Changing a nanobody against a helix-turn-helix regulator

The target was a helix-turn-helix transcriptional regulator from Bacillota, possibly one domain of a larger protein. Its binding site took in a helix bearing R13, Y14, E17 and H18, a loop through H19 and L20, a helix from E23 to L28, and a stretch around H59, L60 and L64.

Target sequence: MTASHRVGRILRRYRLEHHLSQEAMADLCEISTRHYCDLENGCTNPKLDTVERVFDALHLSFCLLDRPDFHWTEEEI

The binder was a nanobody of 122 residues, numbered sequentially rather than by an antibody scheme.

Starting binder: QVQLVESGGGSVQAGGSLRLSCAASGSIDINYLPGWYRQAPGKQRELVAAITYEGRSHYADFVKGRFTISRDNAKNTVYLQMNSLKPEDTAVYYCKATRFSRDFSVPSEHYWGQGTQVTVSS

Predicted complex (target, then binder):
């Protein structure tokens, strides 16, 4: 699984754990809803600065990208 | 671990205002995303507003422009200022705080208050 897909999975898990829409996530991250949706789906190779800004807005650590990935391919709620 | 206690609910006439408070028994630090939810009789619980530690917020479309979420981090308290209340705002309002788990093998922590009734008469 690529780093871009791992970013998307972390964001999706955060969103679902908080019962938020993609629009809500976009507001909290201060990016457009379209941009957030692209990040969550892993459809783009985002700039590292973009990922850093989004993770900082949500207080997520880059260490999450290096976690054991047994559950990365499953939705967790 | 964390207890949430809502206050400030009550009855008001349409056009009135109320301020809800959610006091946390423990620290709601930067790892928590607190928010307000509501549930009217016969309806599903729905998000009203959420706020980050730094004050970035999201509001549901049905309350945007009328409600303001805020927080006082020193008091571990989150507020919902509700202005221009309408009869359709009648619901039980719940405070929620969620701490996202950084260990994917451990579930996130979800804390709900008991709820406070808001009733808006026409």
């Amino acid at each position: 699984m690529t780093a871009s897909h791992r970013v998307g999975r972390i964001l999706r898990r955060y969103r679902l754990e908080h019962h938020l829409s993609q629009e809500a996530m976009a507001d909290l991250c201060e990016i457009s809803t379209r941009h957030y949706c692209d990040l969550e789906n892993g459809c783009t190779n985002p700039k590292l600065d973009t990922v850093e800004r989004v993770f900082d807005a949500l207080h997520l650590s880059f260490c999450l990208l290096d976690r054991p990935d047994f559950h990365w391919t499953e939705e967790e709620i | 671990q964390v207890q949430l206690v809502e206050s400030g609910g009550g009855s008001v006439q349409a056009g009135g205002s109320l301020r809800l408070s959610c006091a946390a028994s423990g620290s709601i630090d930067i790892n928590y995303l607190p928010g307000w939810y509501r549930q009217a009789p016969g309806k599903q619980r729905e998000l009203v507003a959420a706020i980050t530690y730094e004050g970035r917020s999201h509001y549901a479309d049905f309350v945007k422009g009328r409600f303001t979420i805020s927080r006082d981090n020193a008091k571990n308290t989150v507020y919902l200022q509700m202005n221009s209340l309408k009869p359709e705002d009648t619901a039980v309002y719940y405070c929620k705080a969620t701490r996202f788990s950084r260990d994917f093998s451990v579930p996130s922590e979800h804390y709900w208050g008991q709820g406070t009734q808001v009733t808006v008469s026409s």

All structures and effects described here were computed, and real binding may differ. Every replacement was in the binder, and each mutant was built on the running best, initially the starting design.

R to L at position 102, in CDR3, left predicted binding about unchanged. The arginine had only grazed target S61 and L64, while the leucine rested against target L60. That hydrophobic contact brought no evident gain, and the starting design stayed.

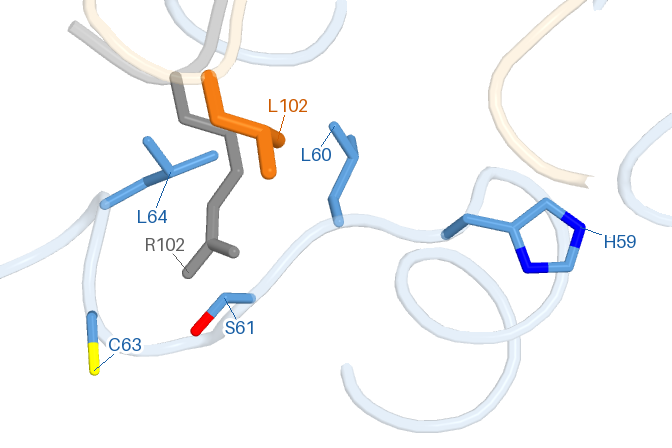
R to L at position 102 beside target L60, S61 and L64, with the old side chain gray, the new one orange and target residues blue. In every panel, a dashed line is a polar contact in that particular model; the text follows the consensus of the predictions, so the two can differ.

The mutant combining F to Y at position 100 with R to L at position 102 was predicted to be a worse binder. Binder F100 had lain against target R13, Y14, E17, H18 and L60, but the mutant could not be placed reliably. Since the leucine alone had been tolerated, the added hydroxyl was the likelier problem.

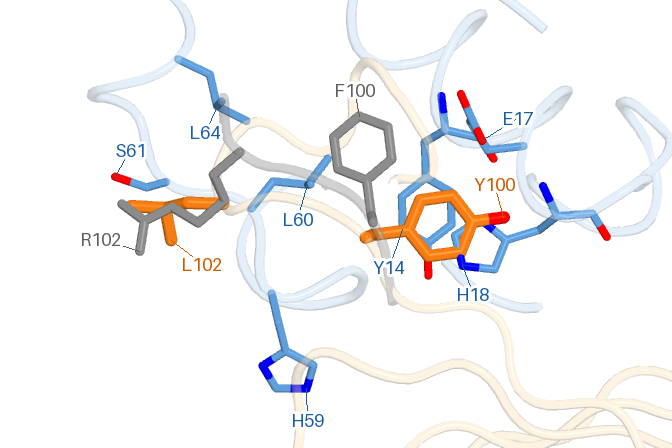
F to Y at position 100 and R to L at position 102, laid onto the earlier pose near target Y14, H18 and L60.

With N to Y at position 31 and F to N at position 100, the binder was expected to associate more readily. In CDR1, Y31 packed against target H59, where asparagine had made no lasting contact. Binder N100 touched fewer residues than phenylalanine had, but stayed against target Y14 and hydrogen-bonded to H18. Binder R102 also settled onto target L60 and S61. The added ring and the small polar amide may both have helped, and both entered the running best.

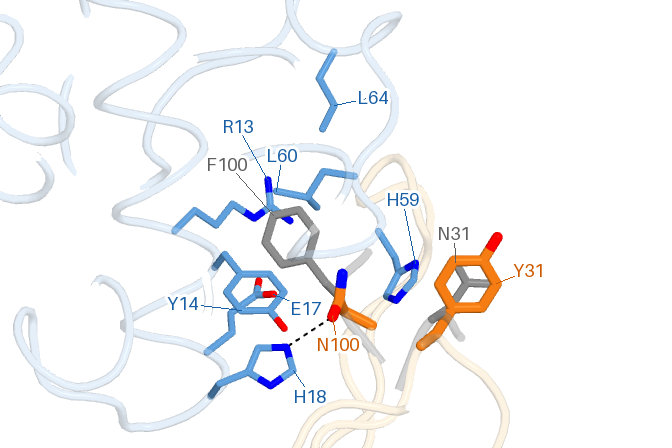
N to Y at position 31 and F to N at position 100, with target Y14, H18 and H59.

E to L at position 54, in CDR2, with N to F at position 100 made the binder far less potent in the prediction. No dependable pose emerged. Neither hydrophobic side chain could supply the earlier hydrogen bonds, from binder E54 to target H59 and from binder N100 to target H18, which may explain the drop.

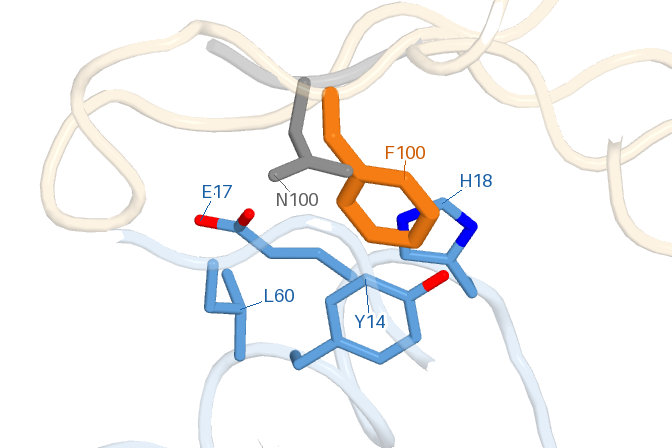
N to F at position 100, laid onto the earlier pose near target Y14, H18 and L60.

For L to Y at position 33 with F to Q at position 104, predicted binding weakened sharply, and the pose was uncertain. In CDR1, L33 had sat against target H18, L20 and L28. In CDR3, F104 had covered target I10, R13, Y14, L60, L64 and F70. Tyrosine may have crowded the first patch, or polar glutamine may have suited the second poorly.

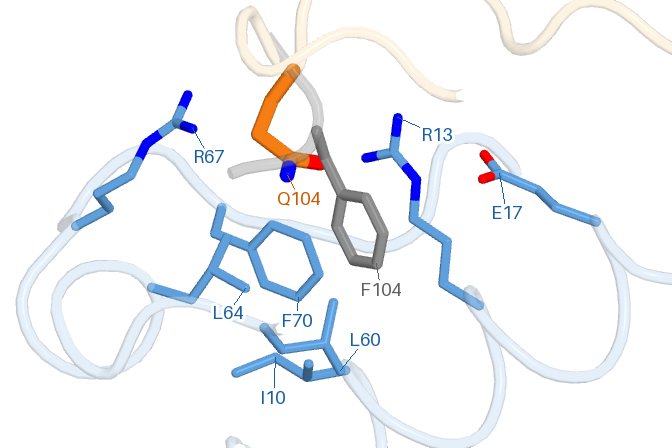
F to Q at position 104, laid onto the earlier pose near target I10, R13, L64 and F70.

The mutant with R to K at position 102 and D to A at position 103 was modelled as a poorer binder. Lysine kept the backbone hydrogen bond to target S61 but lost the packing on L60. The bond from the binder's backbone at 103 to target R67 also disappeared, and alanine only brushed target L64. Either loss could have mattered.

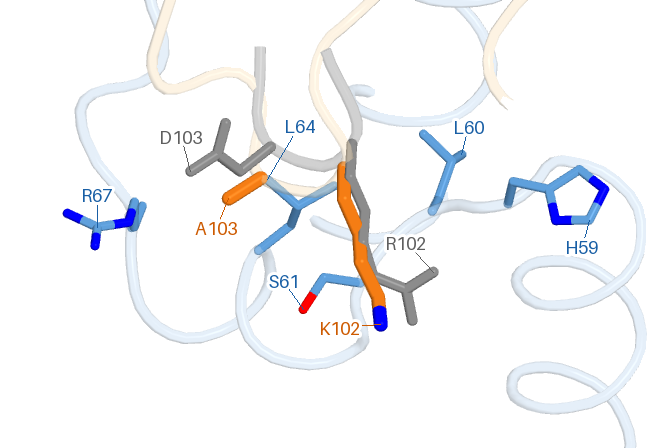
R to K at position 102 and D to A at position 103, with target L60, S61 and R67.

With E to R at position 54, the binder was expected to associate less readily. The arginine formed a salt bridge with target D56 and leaned on H59 in place of the old hydrogen bond. Binder R56 gained a salt bridge to target E30 but let go of the backbone at target L28 and A57. The new charge pairs apparently did not repay the lost hydrogen bonds.

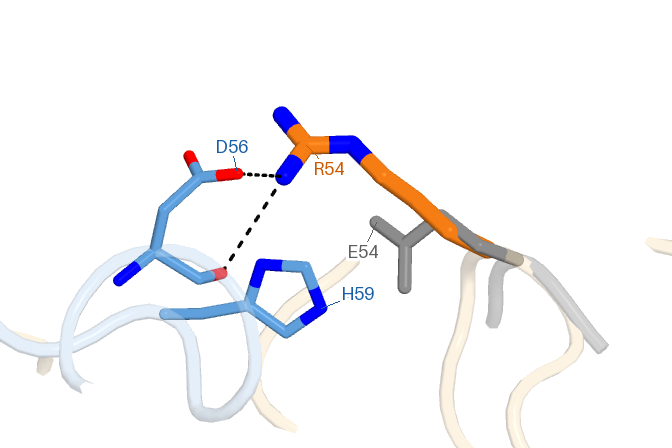
E to R at position 54, with target D56 and H59.

R to M at position 56 with R to M at position 102 lowered predicted potency. Binder M56, in CDR2, packed on target L28 and E30 but had no donor for the backbone hydrogen bonds that arginine had made. Binder M102 kept target L60 and lost S61. New polar contacts from CDR3 to target R13 and R67 did not appear to compensate.

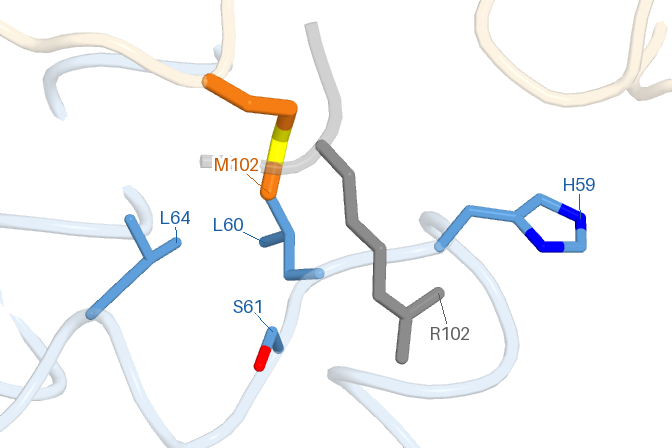
R to M at position 102, with target L60 and S61.

For L to S at position 33 with T to Y at position 98, computed binding weakened. Serine traded leucine's packing for a hydrogen bond to target Y14. In CDR3, Y98 touched target Y14 as well as H18, which threonine had already contacted. The pose shifted, separating binder I30 from target H59 and breaking the bond from binder K96 to target H19. Shrinking one side chain while enlarging the other probably disturbed the fit.

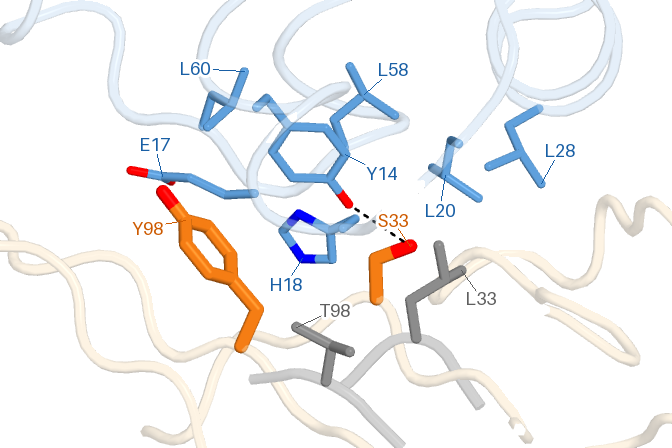
L to S at position 33 and T to Y at position 98, with target Y14, H18, L20 and L28.

The mutant carrying E to I at position 54 and F to G at position 104 was also predicted to bind less well. Isoleucine lost the bond to target H59 and found no stable partner, and binder R56 again released the target backbone. Glycine made a backbone hydrogen bond to target R67 but had no side chain to cover the patch left by phenylalanine, a plausible cost.

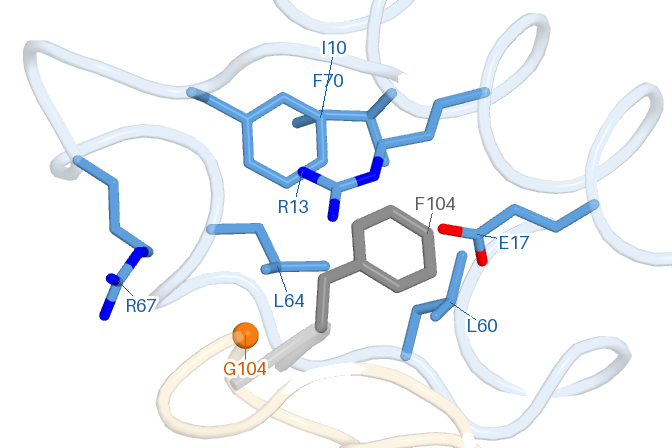
F to G at position 104, with target I10, R13, L64, R67 and F70.

With H to R at position 58 and H to Y at position 110, the binder was expected to associate far less readily. In CDR2, H58 had packed on target E23, A24 and D27 and hydrogen-bonded to D27. In CDR3, H110 had touched target E17. Arginine might seem suited to those acids near position 58, but with two replacements and no trustworthy pose, the cause remained open.

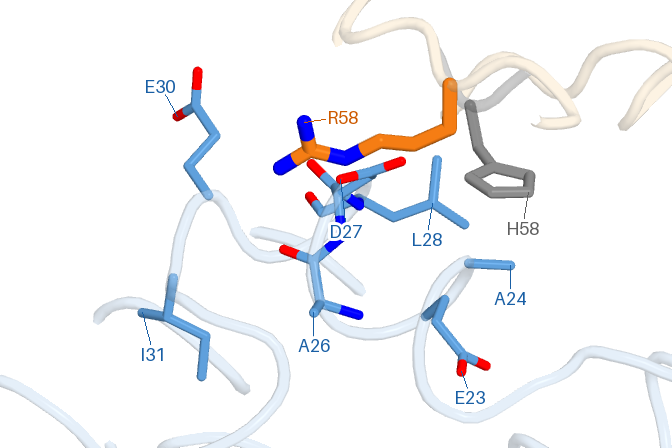
H to R at position 58, laid onto the earlier pose near target E23, A24 and D27.

L to S at position 33 with S to F at position 57 greatly reduced predicted potency, leaving the pose unresolved. Serine again removed the leucine that had met target L20 and L28. Binder S57, in CDR2, had only skimmed target D27 and L28, and there may have been no room for a ring.

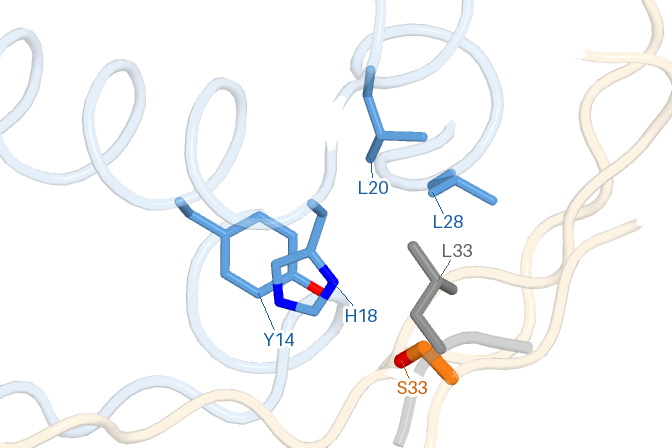
L to S at position 33, laid onto the earlier pose near target H18, L20 and L28.

For R to Y at position 56 with R to Y at position 102, predicted binding fell. Binder Y56 packed on target L28 and E30 without arginine's backbone hydrogen bonds. Binder Y102 touched target S61 but lost both the bond to it and the contact with L60. Like methionine, tyrosine seemed to replace only part of what the arginines had done.

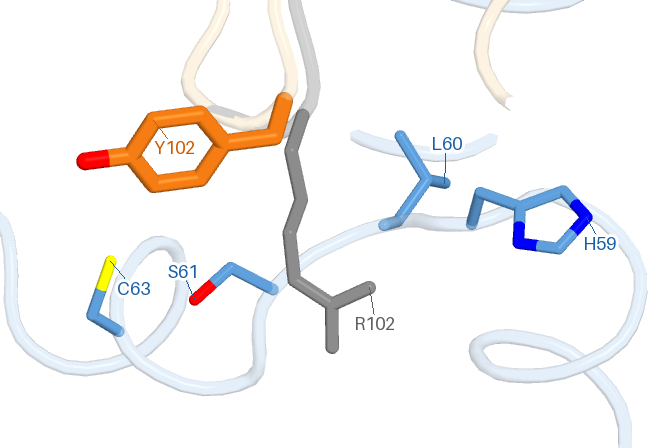
R to Y at position 102, with target L60 and S61.

The mutant with Y to L at position 31 and R to L at position 102 was computed to be a worse binder, with no reliable pose. Losing the ring against target H59 may have hurt. Leucine at 102 had been neutral earlier, but that was before binder R102 engaged target L60 and S61, so it could also have contributed.

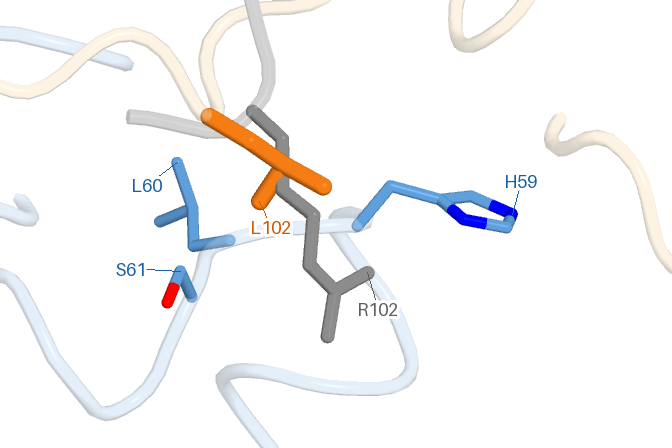
R to L at position 102, with target H59, L60 and S61.

With D to I at position 103, the binder was expected to associate less readily. Isoleucine made only glancing contact with target R13 and L64, and the backbone bond to R67 was lost. Binder N100 switched its hydrogen bond from target H18 to the backbone of L58, and binder R102 left target L60. These rearrangements suggested that aspartate helped hold CDR3 in shape.

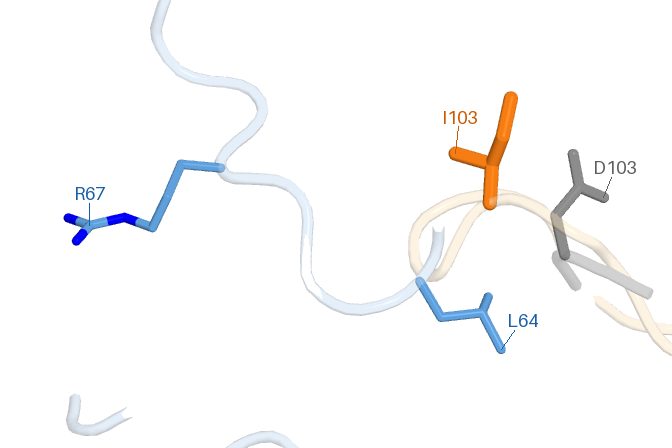
D to I at position 103, with target L64 and R67.

F to Y at position 104 raised predicted potency. The ring still packed on target R13, L60, L64 and F70, and although it lost I10 and Y14, it gained packing and a hydrogen bond with target E17. Tyrosine probably suited a hydrophobic patch with a polar rim. This mutant became the running best.

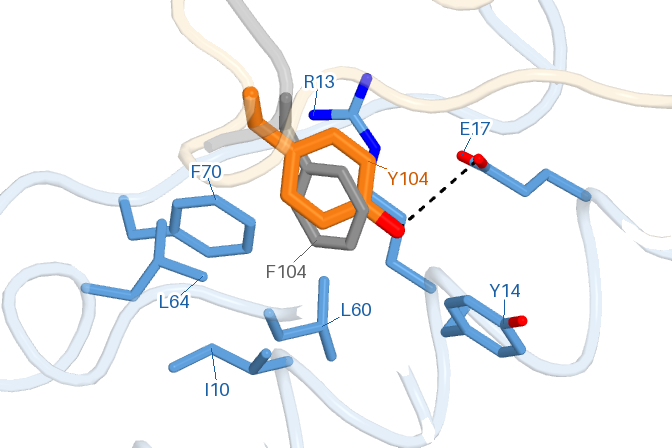
F to Y at position 104, with target R13, E17, L60, L64 and F70.

For S to T at position 57 with H to D at position 110, predicted binding improved. Threonine, like serine, scarcely met target D27 and L28. Binder H110 had packed on target E17 and I77, whereas D110 packed on and hydrogen-bonded to target H19. Binder K96 now bonded to the backbone of target H18, and binder Y104 to that of target I10 and Y14. The contacts pointed toward aspartate, though it was not tested alone. Both replacements were carried forward.

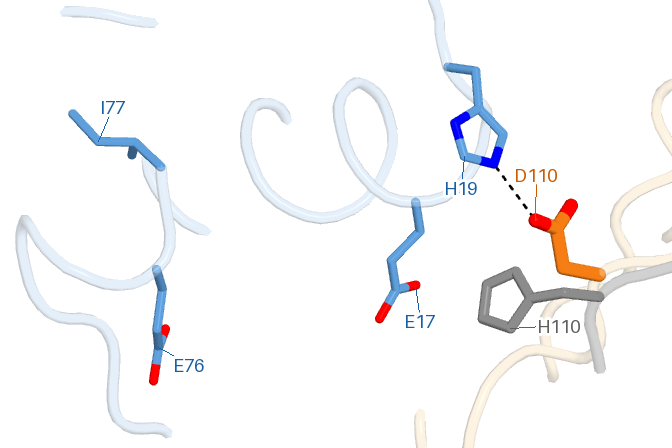
H to D at position 110, with target E17, H19 and I77.

The mutant with T to N at position 98 was predicted to be a far worse binder. Asparagine kept the packing on target H18 and added hydrogen bonds to it and to the backbone of E17. However, binder N100 lost target Y14 and H18, and binder W112 lost target H19. The new amide may have competed with its neighbor for target H18, gaining bonds locally at the expense of the wider interface.

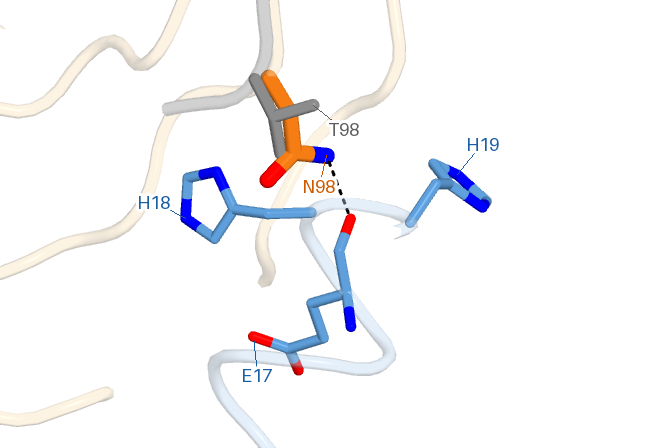
T to N at position 98, with target E17, H18 and H19.

The best design overall therefore carried Y31, T57, N100, Y104 and D110. It was predicted to bind far better than the start, with a confidently modelled interface.

Final binder: QVQLVESGGGSVQAGGSLRLSCAASGSIDIYYLPGWYRQAPGKQRELVAAITYEGRTHYADFVKGRFTISRDNAKNTVYLQMNSLKPEDTAVYYCKATRNSRDYSVPSEDYWGQGTQVTVSS

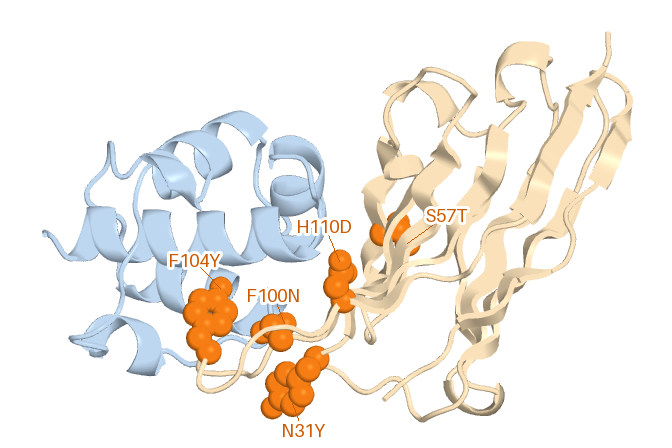
The final complex, with the target pale blue, the binder pale orange and side chains differing from the start as orange spheres.

Against this target, the predictions favored an aromatic ring at binder position 104, best as tyrosine, over target R13, L60, L64 and F70, and leucine at 33 against target L20 and L28. Around target H18 and H19, they favored compact polar binder residues: T98, N100 and D110. Target H59 was best served by binder Y31 and E54. The preferred design also kept R56 bonding to the target backbone, H58 against target D27, and R102 and D103 beside target S61 and R67.

Much of this evidence came from paired replacements, so individual preferences remain tentative. The clearest things to avoid, each tested alone, were arginine at 54, isoleucine at 103 and asparagine at 98. More broadly, the predictions disfavored stripping away hydrophobic packing, or adding a contact that displaced a neighbor's hydrogen bonds.